Client: My target is a DUF211 domain-containing protein from Thermoprotei: MAIRRLVLDVLKPIRGTSIVDLAERISKLDGVEGVNISVTDMDVETMGLMIIIEGTSLNFDDIRKMLEEEGCAIHSIDEVVSGNRIIEGKIKDDL

My starting design is an 83-residue minibinder: SLRERAEAMARAFIENYEEAEEIVEEFREEFREIRDENRDRLREFFRIMKDEVQDALERGELPLSRQEMYILLEFFIQRLLES

Predicted structure:
């Protein structure tokens, strides 16, 4: 069984890798097929991000460690989908 | 004042965001001076600046999406912090 989708609430420092570079690095991780990063908030030192990751076999520890190496902190895990296929949730229908 | 300086940078962004390096060069020294004073003043400077840009976006004065605004702001601040 494999994790197929993660939705993460992430804090990223402004001083460091850019959002664009972060997206590229996540997308190159083994088992990742796609990444969507949206900014939810920003101040001069940090950005709040919603990161959606989909793939065939996501390794949460690898994703977490890579984010921490970039100075990011995972504030919350908002969605996890595991199995042979993605089972759609209704989280986004309300907004 | 801090507010006037933040509003001036916001105006420059709203009017010239396509000329990123010119804005960075114009405000580099001022940004450095505020940063060196203390972190609370730098945070307030950026908050005022961001609020003005966001207000202009909401009024339709910028042909940018909200996400494009954030990406450009990230770029500008990163370049200013490098100096």
């Amino acid at each position: 069984m494999a994790i197929r989708r993660l939705v993460l609430d992430v804090l990223k420092p402004i001083r460091g890798t850019s959002i664009v570079d972060l997206a590229e690095r996540i997308s190159k991780l083994d088992g990742v097929e796609g990444v969507n990063i949206s900014v939810t908030d920003m101040d001069v030192e940090t950005m709040g991000l919603m990161i959606i990751i989909e793939g065939t076999s996501l390794n949460f520890d690898d994703i977490r460690k890579m984010l921490e190496e970039e100075g990011c902190a995972i504030h919350s895990i908002d969605e996890v989908v595991s199995g042979n296929r993605i089972i759609e949730g209704k989280i986004k229908d309300d907004l | 004042s801090l507010r006037e300086r933040a509003e001036a940078m916001a105006r420059a962004f709203i009017e010239n965001y396509e000329e990123a390096e010119e804005i960075v060069e114009e405000f580099r020294e001022e940004f450095r001076e505020i940063r060196d004073e203390n972190r609370d003043r730098l945070r307030e400077f950026f908050r005022i600046m961001k609020d003005e840009v966001q207000d202009a976006l909401e009024r339709g004065e910028l042909p940018l999406s909200r996400q494009e605004m954030y990406i450009l702001l990230e770029f500008f601040i990163q370049r200013l912090l490098e100096s």

How does it sit on the target?

Consultant: Every structure and outcome here is computed, with nothing measured. The binder's helix 3 lies against target residues M42, D43, V44 and E45. Its helix 4 reaches from the target's strand residues S38, V39 and M42 across to K12, the loop from I14 to S18, and helical I19.

Client: In helix 3, L42 touches target V44, and F46 covers target M42, D43 and V44. Do L42W and F46H together improve, impair or maintain binding?

Consultant: They likely impair it severely. No reliable bound arrangement emerges, so contacts cannot show which substitution is responsible. The starting design remains the current lead.

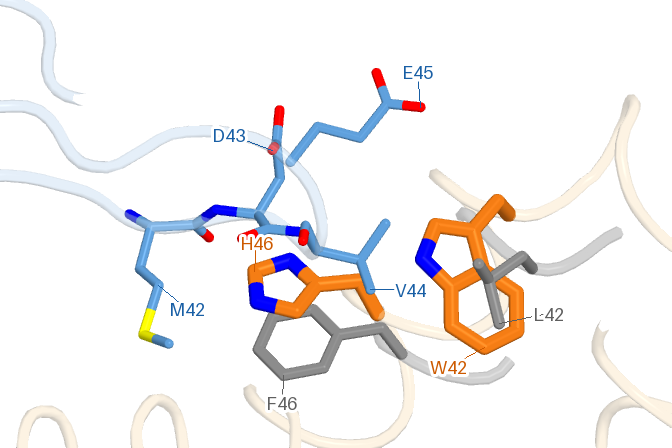
F46H and L42W laid onto the earlier pose near target M42 to E45, with old side chains gray, new ones orange and target residues blue. Each close-up shows one of several predicted models, with close polar atoms joined by dashes; the text counts only contacts that most of the models share.

Client: Binder E74, in helix 4, forms a salt bridge with target K12, touches S18, I19 and M47, and hydrogen-bonds to the I19 backbone. How does E74L affect the bound state?

Consultant: It is predicted to be greatly destabilised, and the mutant cannot be placed with confidence. Leucine can form neither polar bond, which probably explains the loss.

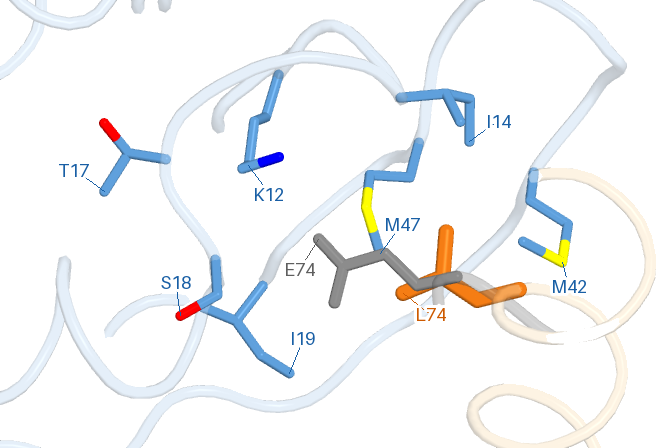
E74L beside target K12, S18, I19 and M47.

Client: Binder S65, in a loop, and L72, in helix 4, make no lasting target contact. Would S65T with L72A disrupt binding?

Consultant: No, predicted binding looks undisturbed. Neither new residue engages the target. Binder K50 gains a hydrogen bond to the target's M42 backbone and L81 meets target I14, without clear benefit. Neither substitution is kept.

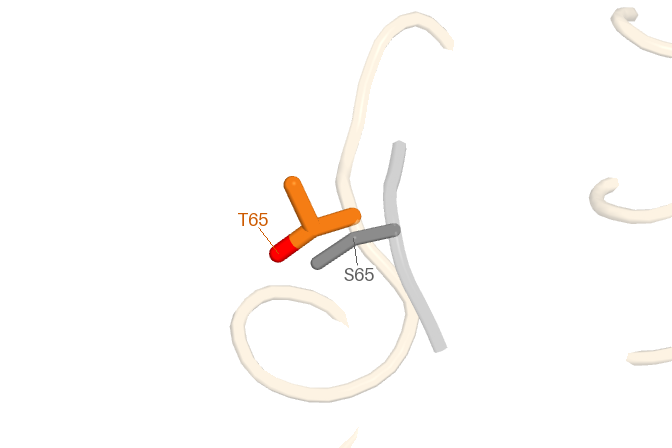
S65T, with no target residue close enough to draw.

Client: Q78, in helix 4, touches target I14 and hydrogen-bonds to the backbones of I14 and G16. What is your estimate for Q78V?

Consultant: It likely impairs binding. Valine still touches I14, and binder I77 picks up target V44, but the hydrogen bonds disappear. The loop's backbone seems to need a polar partner.

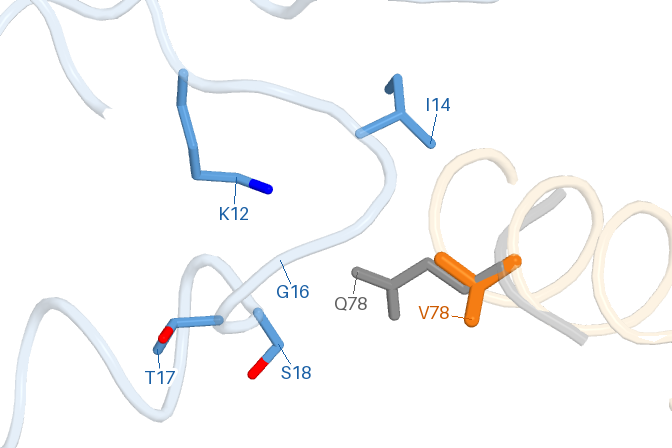
Q78V beside target I14, G16 and T17.

Client: Binder L42 rests on target V44, and its neighbour R43 pairs with target E45. How would you characterise L42V with R43K?

Consultant: The modelled bound state is strongly destabilised. Lysine keeps the salt bridge and touches V44 and E45, but valine loses hold of the target, and binder F46 loses target M42 and D43. The shorter valine may undermine this patch, though neither substitution is tested alone.

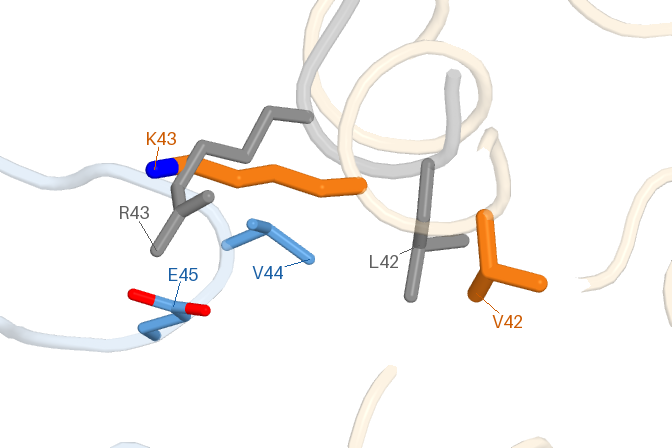
R43K and L42V beside target V44 and E45.

Client: Back at binder Q78, with its bonds to the target's I14 and G16 backbones, would Q78L disrupt binding?

Consultant: Yes, binding is predicted to weaken. Leucine contacts target I14 and R15 but, like valine, has no side-chain hydrogen bonds to offer. Extra hydrophobic reach apparently cannot replace the amide.

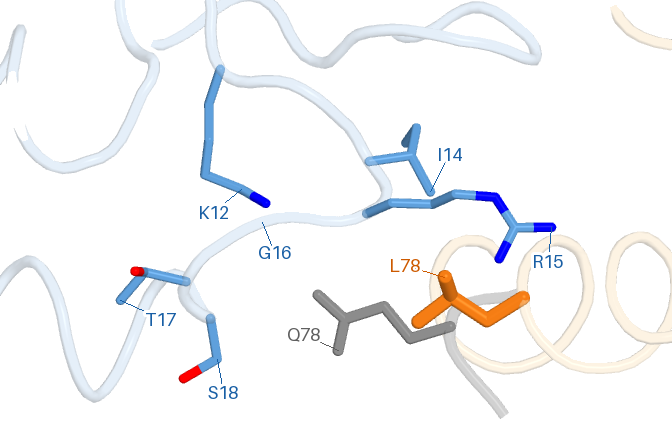
Q78L beside target I14, R15 and G16.

Client: R39, in helix 3, pairs with target E45, as E74 does with target K12. Does R39K with E74Y help, hurt or maintain binding?

Consultant: It likely hurts badly, leaving no dependable pose. Lysine preserves a charge while tyrosine removes one and adds bulk, so I suspect E74Y, though this pair cannot settle it.

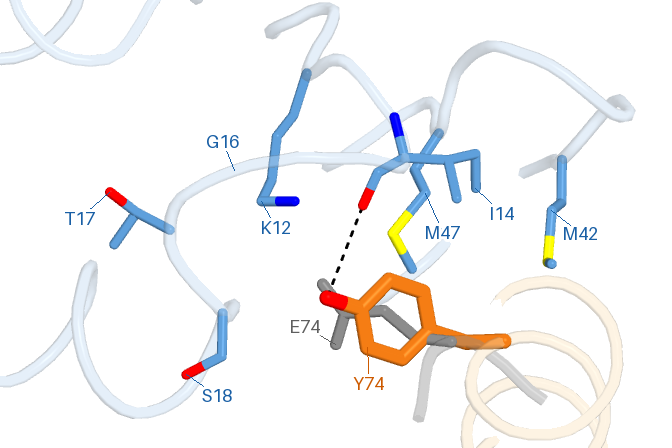
E74Y beside target K12, S18 and M47.

Client: Binder R43 forms a salt bridge with target E45, while M49, also in helix 3, has no stable target contact. What do R43H and M49F do to the bound state?

Consultant: It is predicted to be stabilised, and this mutant becomes the current lead. Histidine lies against target D43, V44 and E45 and hydrogen-bonds to E45, while binder K50 bonds to the target's M42 backbone. The compact ring may fit this loop better. F49 stays off the interface but could contribute through the binder's fold.

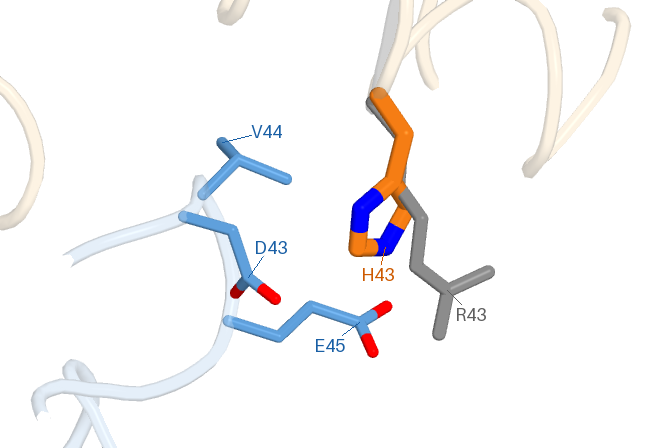
R43H beside target D43, V44 and E45.

Client: In helix 4, L73 touches target M42, while L81 touches target R15 and bonds to it through its own backbone. Would L73I with L81V disrupt binding?

Consultant: No, modelled binding is about the same. Both retain their packing partners, which may suffice, although the bond to R15 goes, as does binder H43's bond to target E45. The current lead stays.

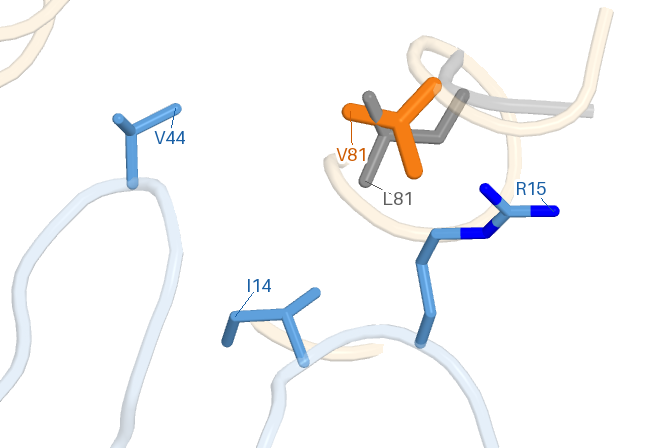
L81V beside target I14, R15 and V44.

Client: With L73 on target M42 and E74 holding target K12 and I19, what would you estimate for L73D plus E74M?

Consultant: Binding is likely much impaired, with no trustworthy placement. Methionine removes the charge facing K12, and aspartate puts a charge against hydrophobic M42. Either could be costly.

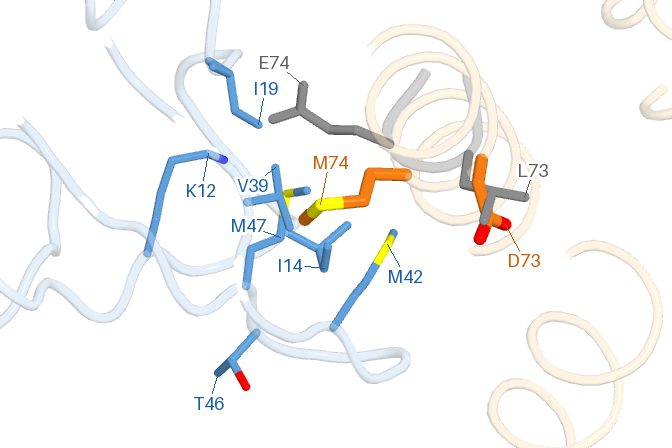
E74M and L73D laid onto the earlier pose near target K12, I19, M42 and M47.

Client: Binder R39 pairs with target E45, and F46 spans target M42 to V44. How does the bound state respond to R39K with F46H?

Consultant: It is destabilised in the prediction. Lysine keeps the salt bridge, and histidine keeps the packing while bonding to the V44 backbone. However, binder H43 loses target D43 and its bond to E45, and binder K50 trades its bond to M42 for simple contact. Those neighbouring losses may outweigh the gain.

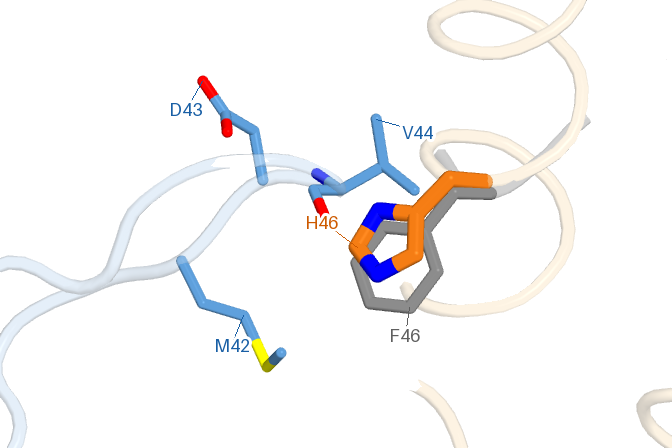
F46H beside target M42, D43 and V44.

Client: I77, in helix 4, leans on target I14. Would I77L disrupt binding?

Consultant: No, it is predicted to enhance binding and joins the current lead. Leucine touches both I14 and V44 of the target, and binder L81 also gains I14. Branching farther from the backbone seems to let it span the hydrophobic residues of both loops.

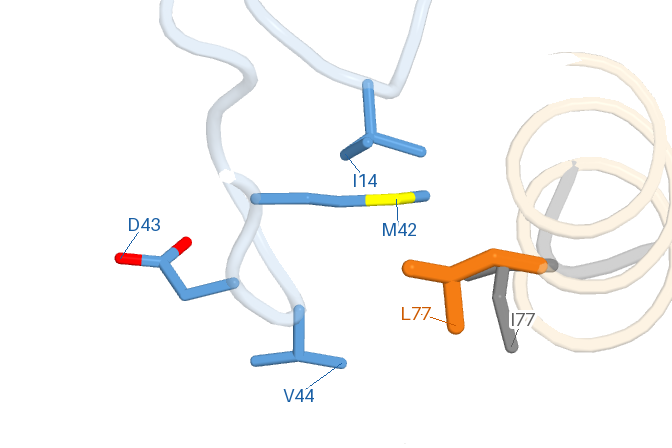
I77L beside target I14, M42 and V44.

Client: Binder Q78 bonds to the target's I14 and G16 backbones, and L81 now contacts I14 and R15. Is Q78L with L81Q likely to improve, impair or maintain binding?

Consultant: It likely impairs it. L78 keeps only the contact with I14, and Q81 merely grazes target I14, R15 and V44. Q78L is already unfavourable alone, so the share due to L81Q is unclear.

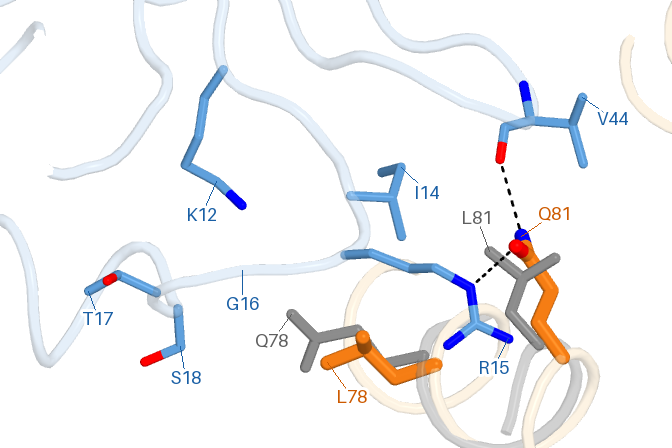
Q78L and L81Q beside target I14, R15, G16 and V44.

Client: Binder E74 reaches target K12, S18, I19 and M47. How would you characterise the impact of E74D?

Consultant: The computed bound state is greatly destabilised. Aspartate retains only M47, and elsewhere binder Q78 loses its bond to target G16, F31 loses target V44, and H43 loses target D43. The charge is unchanged, so glutamate's extra length appears essential.

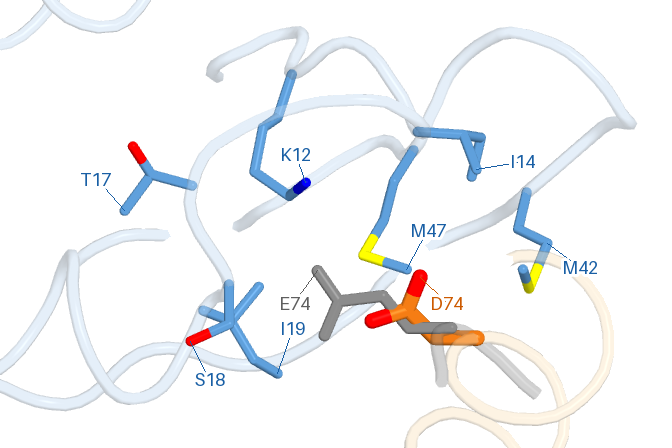
E74D beside target K12, S18, I19 and M47.

Client: Given L42's contact with target V44 and E74's network around target K12, would L42W with E74G disrupt binding?

Consultant: Yes, severe disruption is expected, and no convincing complex forms. Glycine removes the side chain behind that network and can loosen a helix. Tryptophan's own effect remains unresolved.

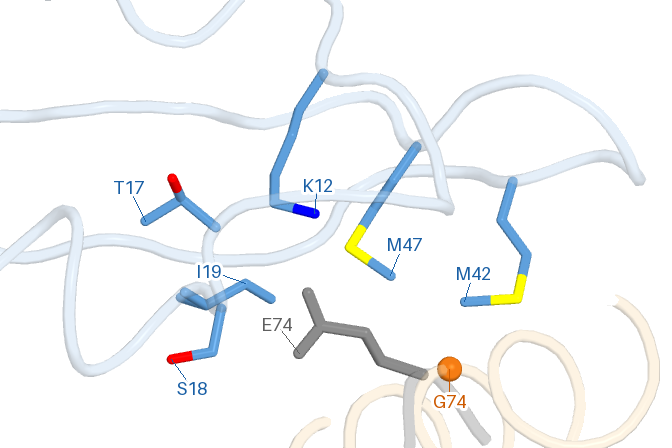
E74G beside target K12, S18, I19 and M47.

Client: Binder L73 sits against target M42. What is your estimate for L73M?

Consultant: It likely maintains binding. Methionine touches M42 as leucine and isoleucine do, suggesting tolerance for similarly sized hydrophobic residues. The current lead keeps leucine.

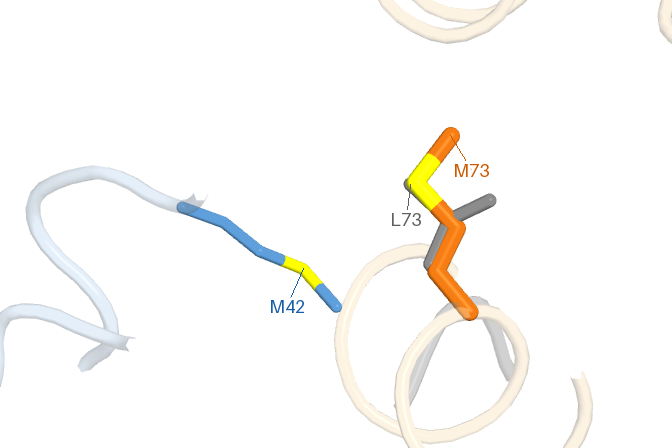
L73M beside target M42.

Client: I23, in helix 2, has no persistent target contact, while L81 touches target I14 and R15, with a backbone bond to R15. How do I23V and L81Y affect the bound state?

Consultant: It is predicted to be stabilised, and both enter the current lead. Tyrosine keeps the packing and, in place of the R15 bond, hydrogen-bonds to the target's V44 backbone. Linking the two loops plausibly helps, though V23, still off the interface, may also matter.

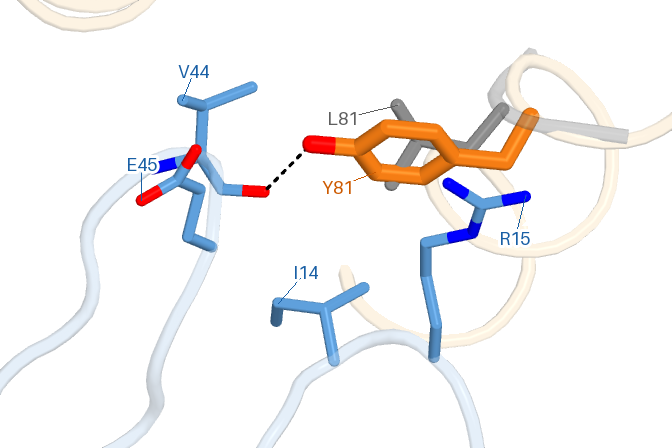
L81Y beside target I14, R15 and V44.

Client: Y70, in helix 4, lies on target V39 and M42, and Y81 links target I14 and R15 with V44. Would Y70F with Y81M disrupt binding?

Consultant: Yes, predicted binding weakens. Phenylalanine keeps the same partners, while methionine touches R15 and V44 but loses I14 and the hydrogen bond. Binder R66 gains a bond to the target's V39 backbone, and R39 loses its packing against target E45. The losses at 81 are a plausible cause, but Y70F is not ruled out.

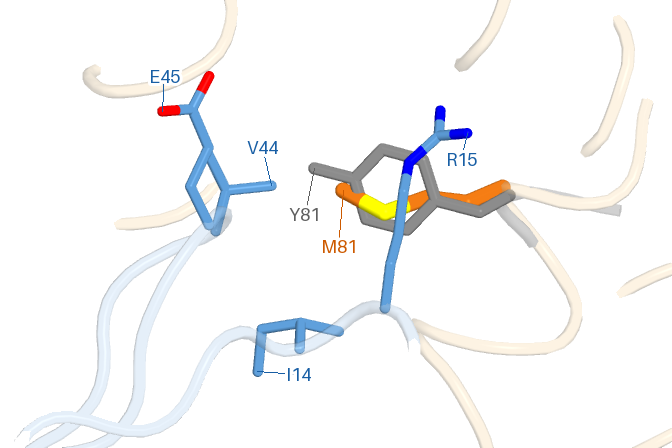
Y81M beside target I14, R15 and V44.

Client: Which design is best overall?

Consultant: The one carrying I23V, R43H, M49F, I77L and L81Y. It has a confidently modelled interface and is predicted to bind far better than the start.

Its sequence is: SLRERAEAMARAFIENYEEAEEVVEEFREEFREIRDENRDRLHEFFRIFKDEVQDALERGELPLSRQEMYILLEFFLQRLYES

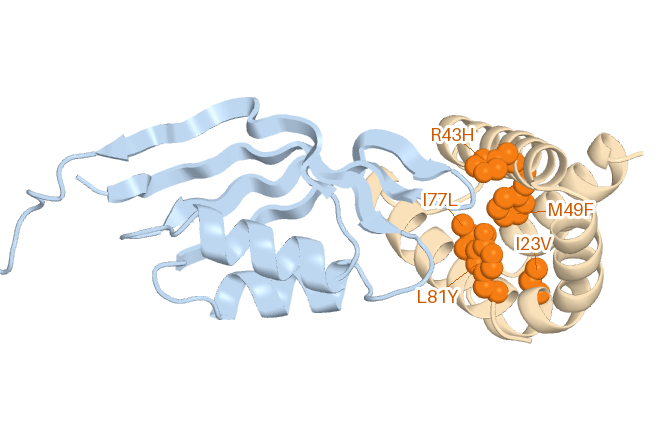
The whole final complex, with the target pale blue, the binder pale orange and side chains that differ from the start as orange spheres.

Client: So what does this target want from a binder?

Consultant: The predictions favour precise polar anchors on helix 4. Glutamate at 74 reaches target K12 and the I19 backbone, and glutamine at 78 bonds to the target's I14 and G16 backbones.

Around these, they favour hydrophobic cover. Binder Y70 lies on target V39 and M42, and position 73 accepts leucine, isoleucine or methionine against M42. Leucine at 77 spans target I14, M42 and V44 in the best design, while tyrosine at 81 connects both loops. On helix 3, the favoured set is L42 and F46 around target V44, with R39 and H43 engaging target E45.

They argue most strongly against replacing E74, even with aspartate, and also against valine or leucine at 78. Mutants that resize L42, put histidine at 46, charge position 73, or place glutamine or methionine at 81 fare worse too, though each carries a second substitution, so those warnings are less certain.